Substitution scan of a minibinder against a tail assembly chaperone protein

The target is a tail assembly chaperone protein, and the sequence shown may be only one domain of it. Proteins of this family assist the building of phage tails. All structures and all changes in binding described here are the output of computation; none has been measured.

Target sequence: MSNLSAFLHPVTAHEEKEIVISDRFRDEAGNPVPFKIRALTQEENDALIKQSTRRVKVNGQPTEQLDSVDFSRRLVVAATVEPDFKNSELCQAYGVLDPLQVPGKMLFSGEYSKLLQAINDLSGFGGAEDEVKN

Starting binder, 88 residues: DELERLAREFREVQRLFKREGFSKLRDYRKAEKAFRKFEKAFQRGLFGRSPRDSALITQFLFLELMVDINKEEYERRRREERRRRRRR

Predicted complex (target, then binder):
Amino acid sequence: MSNLSAFLHPVTAHEEKEIVISDRFRDEAGNPVPFKIRALTQEENDALIKQSTRRVKVNGQPTEQLDSVDFSRRLVVAATVEPDFKNSELCQAYGVLDPLQVPGKMLFSGEYSKLLQAINDLSGFGGAEDEVKN
Amino acid sequence: DELERLAREFREVQRLFKREGFSKLRDYRKAEKAFRKFEKAFQRGLFGRSPRDSALITQFLFLELMVDINKEEYERRRREERRRRRRR
């Protein structure tokens, strides 16, 4: 009972973290409003890779290419809980219909980089090759 | 076997980036060479769908994005330093 219960009710399921990405986003009291990010499951990460893989022709040969910019957009939208980049009012405010375009219109390059680093750190991507070789 | 060599090369670039943040142009060139090797390996179908392969793909994509962003900032800082030196 005790060991199985730990796996049924993990302490860090859907781990979330708040981080101030920029002082430009403030509430009515003038306090910086943090972004809230979450860890992705392996299944979610696999889906992002698949969605950002394109089949193209290179010198007439069919090949698969990863689109790293597209991957970053999908990762940011999927891993950011607040703000919700899929929110229609937010998309309208930045003049787009596609949520994937909102982070790049909202954030300066340094802010975008900071958000990506925080998402990577939270999801543990940096240690994945050390886990299992099987 | 080839994926293991690529993973070791990736880890060398990643370690260099984390420890120092790239401060020299040759660091970016080394990283870019590794990224081209990764891209070719992916196009050749060397990556499967295993959790290990998926993790390697994610690590390469993420490092490439961070290095590209950092390179733009590095070049901006170098231009500002040159301007400041000319005024002195």

The site on the target combines several helices (residues between Q42 and S52, S68 and L75, S109 and N120) with strand residues T53 and T63 to L66, and loop residues D67 and A128. It is a mixed surface: nonpolar patches at I49, L66, F71, L75 and L116 lie among polar side chains such as Q42, N45, S68, S113 and Q117. The starting binder meets it mainly with helix 3, where I57, L61, F62, L65, M66 and I69 supply nonpolar contacts and S54, T58 and Q59 supply hydrogen bonds. From helix 2, F38 and F42 reach the target's L66. Each round below is compared with the running best, which at first is this starting binder.

Round 1. The substitutions are Y28F/E39Q, both on helix 2. The pair is predicted to bind far more tightly and becomes the running best. Neither Y28 nor F28 has a steady target contact. E39 has none either, but Q39 rests against the target's Q65 and L66 and its side chain hydrogen-bonds to the backbone of L66. An uncharged amide probably suits this spot better than a carboxylate, though the two changes are not tested apart.

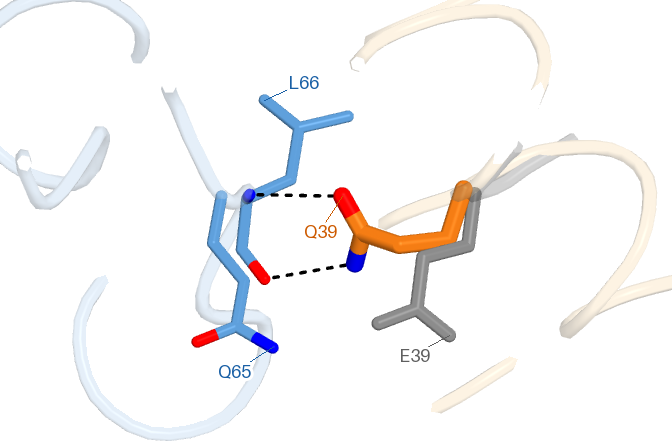
Close-up of E39Q, with the old side chain in gray, the new one in orange and target residues Q65 and L66 in blue. Here and below, any dashes link polar atoms that lie close in one sampled model; the text goes by what most predictions agree on, which may be fewer bonds.

Round 2. F42M/L61V changes one residue on helix 2 and one on helix 3. Binding is predicted to be far weaker, so the running best stays. In that design, F42 lies against the target's T53, E64 and L66, and L61 against S68 and F71. The variant has no trustworthy modelled placement, so its new contacts cannot be read. Valine's smaller side chain may fill the space at 61 poorly, but the loss cannot be divided between the two positions.

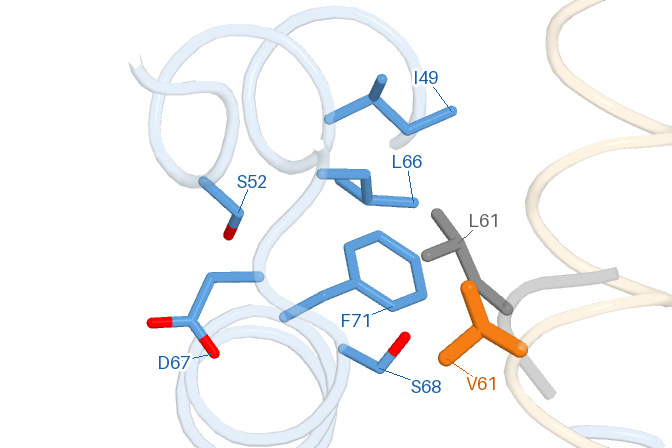
Close-up of L61V, with target residues I49, S52, L66, D67, S68 and F71.

Round 3. K18E/L61M pairs a charge reversal on helix 1 with another change at position 61. The variant is predicted to bind about as tightly as the running best, which is kept. K18 touches the target's E129, and E18 loses that contact. M61 keeps L61's contacts with S68 and F71 and adds L66. Methionine is nonpolar and close to leucine in size, which may be why it is tolerated.

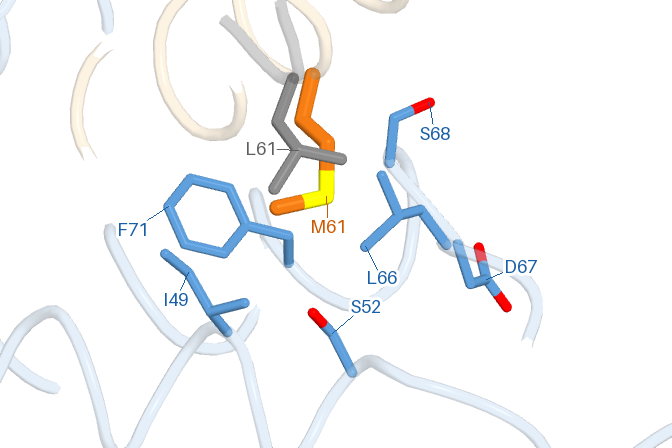
Close-up of L61M, with target residues I49, S52, L66, D67, S68 and F71.

Round 4. L65V is a single substitution on helix 3. It is predicted to bind far more tightly, and it is carried forward. L65 contacts the target's V69, S72 and L116, whereas V65 contacts S68 and S72. The contact list gets no longer, so it does not explain the size of the gain; a smaller side chain may simply fit better here.

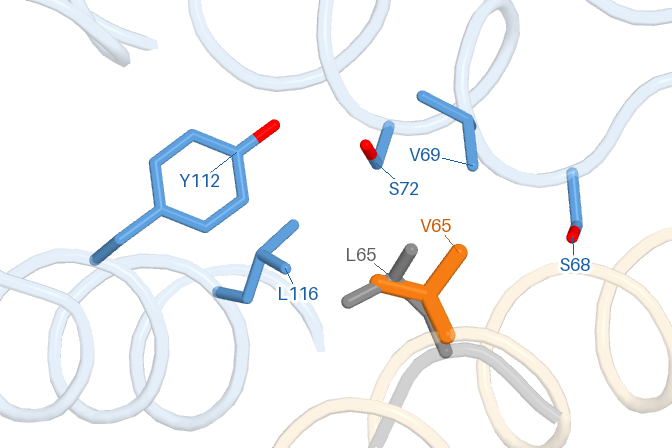
Close-up of L65V, with target residues S68, V69, S72, Y112 and L116.

Round 5. R11L/L56M/F60Y/I69V spans helix 1 and helix 3. The set is predicted to bind far more weakly and is dropped. R11 and L56 have no steady target contact beforehand, while F60 lies against the target's L66 and I69 against Y112 and S113. The model gives no dependable placement for the variant. Tyrosine's added hydroxyl may be unwelcome beside L66, but with four changes at once no single one can be blamed.

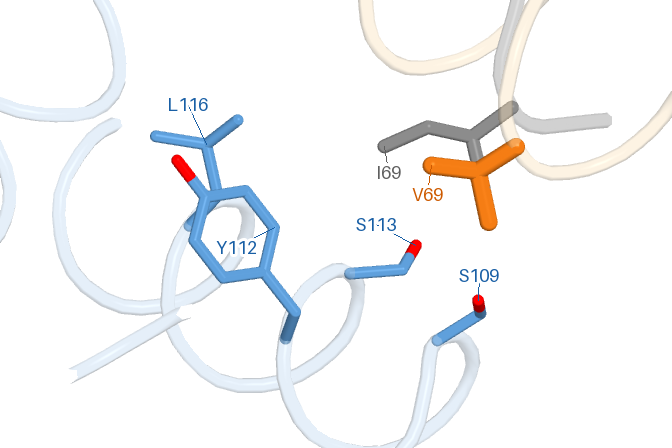
Close-up of I69V, with target residues S109, Y112, S113 and L116.

Round 6. A55S is made alone, on helix 3. Predicted binding is essentially unchanged, and the running best remains. A55 sits against the target's A128, and S55 keeps only a faint contact there. Alanine and serine are both small, so little is probably at stake in this exchange.

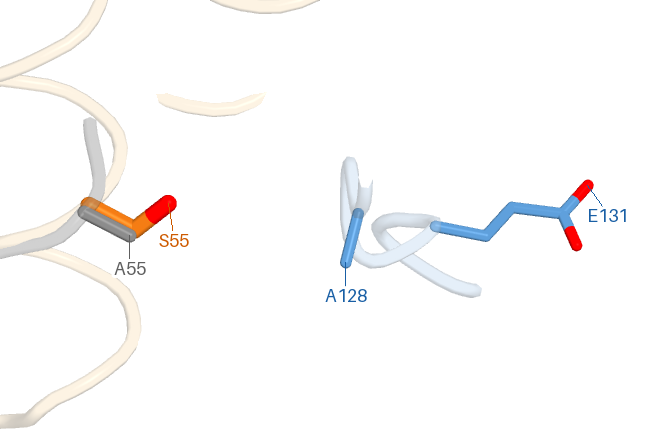
Close-up of A55S, with target residues A128 and E131.

Round 7. L61Y, again a lone change, returns to position 61. It is predicted to bind far more weakly and is not kept. L61 touches the target's L66, S68 and F71; Y61 touches all three and also I49 and D67. More contacts therefore do not mean better predicted binding. The larger, more polar side chain may be too bulky for this place.

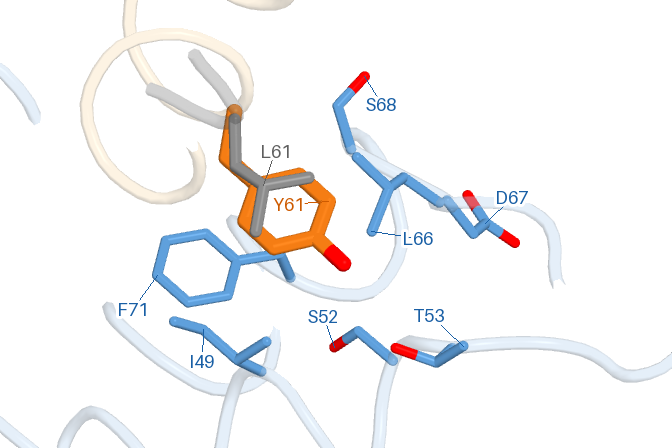
Close-up of L61Y, with target residues I49, S52, T53, L66, D67, S68 and F71.

Round 8. F38K replaces an aromatic residue on helix 2 with a charged one. Binding is predicted to be far weaker, and the running best stands. F38 makes only a slight contact with the target's L66, and K38 makes no steady one. The whole pose shifts, however: Q39 loses its contacts with Q65 and L66, while S54 gains a hydrogen bond to Q42. A charged lysine is probably a poor substitute for a nonpolar ring near L66.

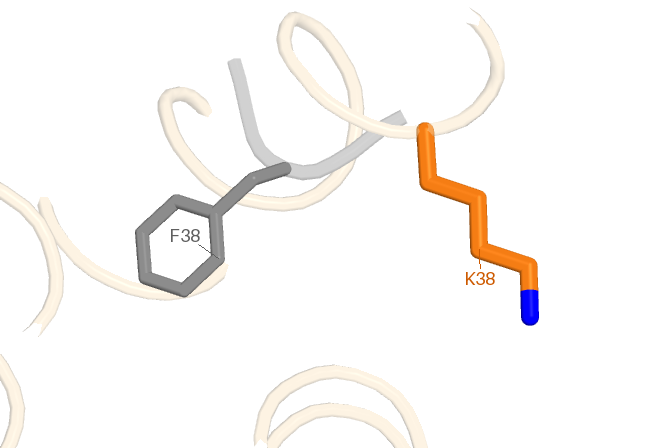
Close-up of F38K, with the old binder laid onto the new pose and no target residue close enough to be drawn.

Round 9. K18R/A55S/L56V/M66L touches helix 1 once and helix 3 three times. The combination is predicted to bind more weakly, so it is set aside. K18 has a salt bridge with the target's E129 that R18 does not form, and S55 loses A55's contact with A128. Position 56 has no steady target contact in either form. M66 touches S113 and L116, L66 of the binder touches S113 and Q117, and T58 gains F71. These mixed changes do not identify a cause.

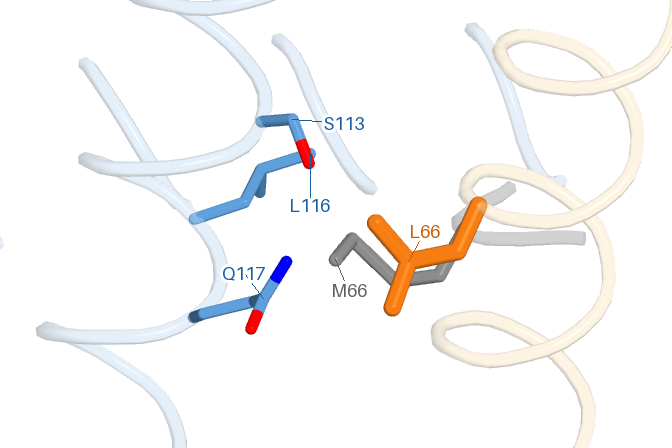
Close-up of M66L, with target residues S113, L116 and Q117.

Round 10. Q43F/L61F/F62N/M66S has one change on helix 2 and three on helix 3. It is predicted to bind far more weakly and is rejected. Beforehand, Q43 only grazes the target's T63, E64 and Q65; L61 contacts L66, S68 and F71; F62 contacts L116, Q117 and N120; and M66 contacts S113 and L116. No reliable pose emerges for the variant. Polar asparagine may be a poor replacement for phenylalanine at 62, but the effects are not separated.

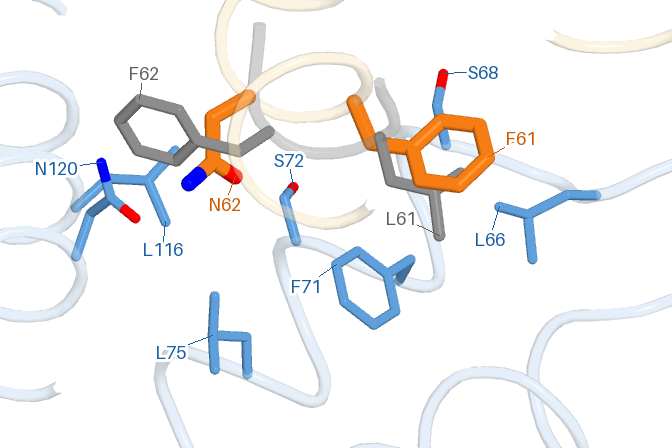
Close-up of L61F and F62N, with target residues L66, S68, F71, S72, L75, L116 and N120.

Round 11. K18R/S54T/F62I/M66Q is another four-part set. It is predicted to bind more tightly and becomes the running best. R18 again lacks the salt bridge to the target's E129. T54 keeps the hydrogen bond to D46 that S54 makes, and adds one to Q42 along with packing there. I62 exchanges F62's contacts with L116 and Q117 for L75, keeping N120. Q66 replaces M66's packing on S113 and L116 with hydrogen bonds to S113, including its backbone, and to Q117. Elsewhere, T58 trades its hydrogen bond to N45 for contact with F71, V65 gains L116, and I69 moves from Y112 to S109. The added polar contacts may help, but the four changes share the credit.

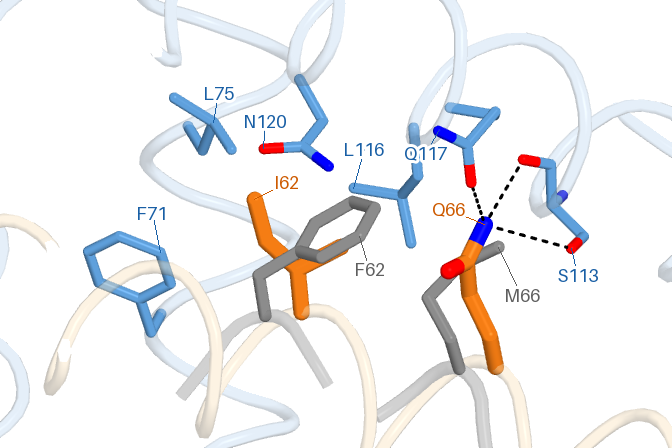
Close-up of F62I and M66Q, with target residues F71, L75, S113, L116, Q117 and N120.

Round 12. T58S is tested alone on helix 3. The variant is predicted to bind about as tightly, and the running best is retained. T58 packs against the target's F71; S58 does too, and adds contact with F125 and a hydrogen bond to N45. T54 also gains contact with I49. Both residues are small and carry a hydroxyl, which may explain the near-equivalence.

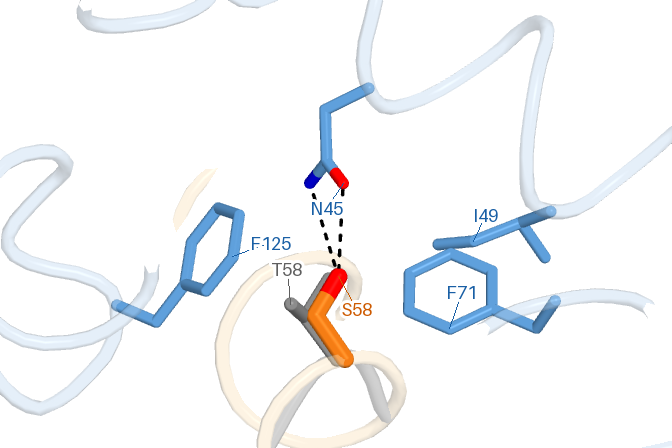
Close-up of T58S, with target residues N45, I49, F71 and F125.

Round 13. Q43R/R52I/A55G/Q66E combines one helix 2 change with three on helix 3. Predicted binding stays about level, and nothing is carried forward. R43 remains a marginal contact near the target's T63, E64 and Q65, now also reaching V58. I52 and G55 lose slight contacts with A128. E66 gives up Q66's hydrogen bonds to S113 and Q117, keeping only weak contact with S113, L116 and Q117. T54 loses its packing on Q42 and its hydrogen bond to D46, while F42 gains Q65 and I62 gains L116. These gains may offset the losses.

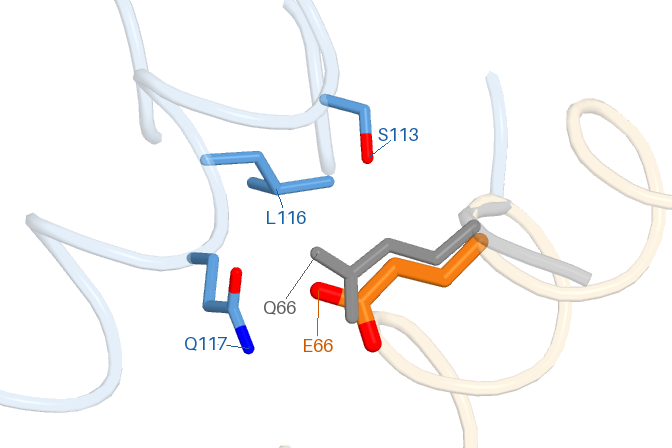
Close-up of Q66E, with target residues S113, L116 and Q117.

Round 14. A55S/R82T revisits position 55 and adds a change far along helix 3. The pair is predicted to bind with about the same strength, leaving the running best in place. A55 makes slight contact with the target's A128, whereas S55 packs against F125. Position 82 has no steady target contact before or after. Again, swapping one small residue for another at 55 probably matters little.

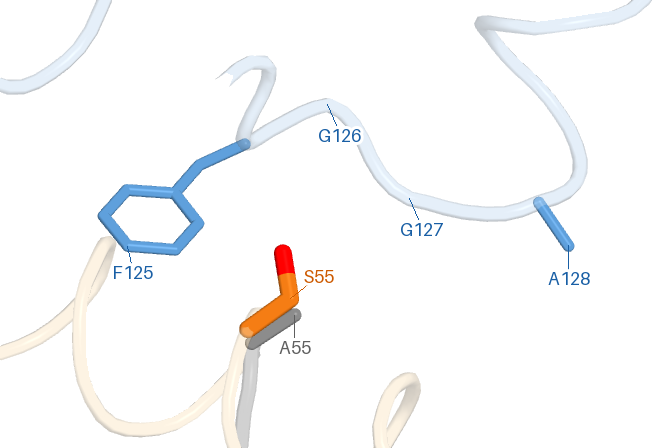
Close-up of A55S, with target residues F125, G126, G127 and A128.

Round 15. R11A/F60D/E64A/I69K alters helix 1 once and helix 3 three times. It is predicted to bind far more weakly and is discarded. In the running best, R11 has no steady target contact, F60 packs on the target's L66, the binder's E64 hydrogen-bonds to and packs on S68, and I69 packs on S109 and S113. The variant's placement is too uncertain to read. Putting a charge where F60 meets L66 is probably unfavorable, but the loss belongs to the set as a whole.

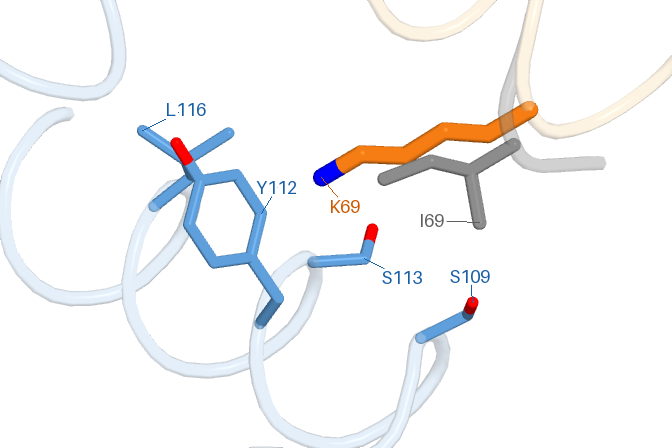
Close-up of I69K, with the variant laid onto the earlier design's pose and target residues S109, Y112, S113 and L116.

Round 16. D1S/Q14Y changes the N-terminal loop and helix 1. Binding is predicted to be about as tight, so the running best is unchanged. Position 1 has no steady target contact in either form. Q14 has none, while Y14 hydrogen-bonds to the target's Q117. The backbone of R49 also gains a hydrogen bond to Q42, and T54 gains contact with N45. New polar contacts may bring little net benefit if they only replace contacts with water.

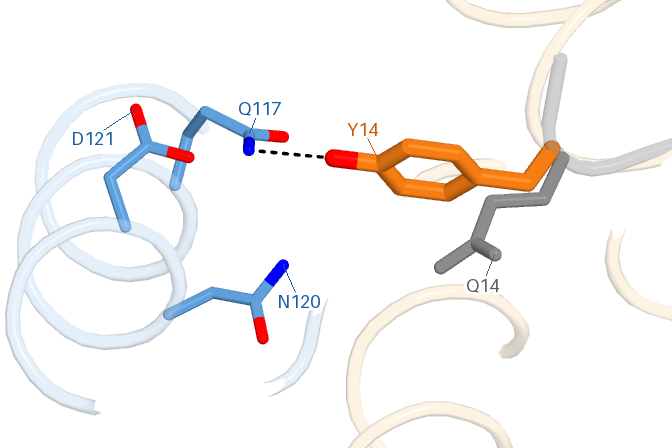
Close-up of Q14Y, with target residues Q117, N120 and D121.

The best design overall is the one reached in round 11. It carries K18R/Y28F/E39Q/S54T/F62I/L65V/M66Q and is predicted to bind far more tightly than the starting binder, through a confidently modelled interface.

Final binder: DELERLAREFREVQRLFRREGFSKLRDFRKAEKAFRKFQKAFQRGLFGRSPRDTALITQFLILEVQVDINKEEYERRRREERRRRRRR

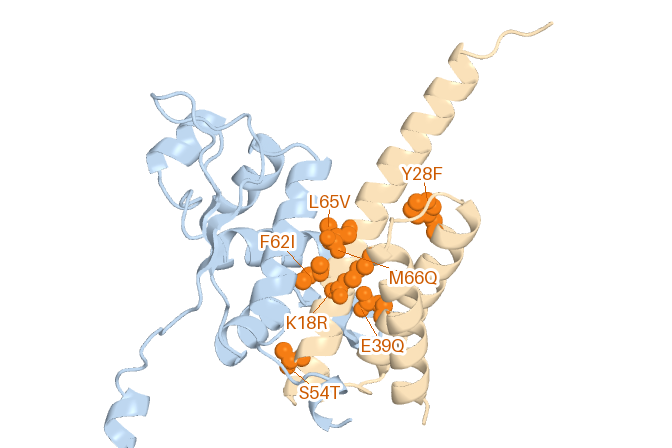
The whole final complex, with the target in pale blue, the binder in pale orange and the side chains that differ from the start as orange spheres.

What the predictions favor for this target is a mostly nonpolar helix 3 with polar groups at chosen places, supported by helix 2. Position 61, facing the target's L66, S68 and F71, favors leucine and seems to accept methionine. Tyrosine alone is costly there, and valine and phenylalanine appear only in losing combinations. Position 65, near S68 and S72, favors valine over leucine, the clearest single gain. Isoleucine at 62, threonine at 54 and glutamine at 66 are favored as a group, not individually proven; glutamate at 66 also appears in a set with little net change. Near the target's L66, position 38 favors phenylalanine over lysine, and glutamine at 39 is favored over glutamate, with Y28F sharing the credit. Keeping phenylalanine at 42 and 60 and isoleucine at 69 is the cautious choice, since their replacements occur only in losing sets. Positions 55 and 58 tolerate small side chains, and the salt bridge from K18 to E129 appears dispensable. The main things to avoid are excess bulk at 61 and charge at 38, and probably charge at 60 and 69. A longer list of contacts is not, by itself, a sign of tighter predicted binding.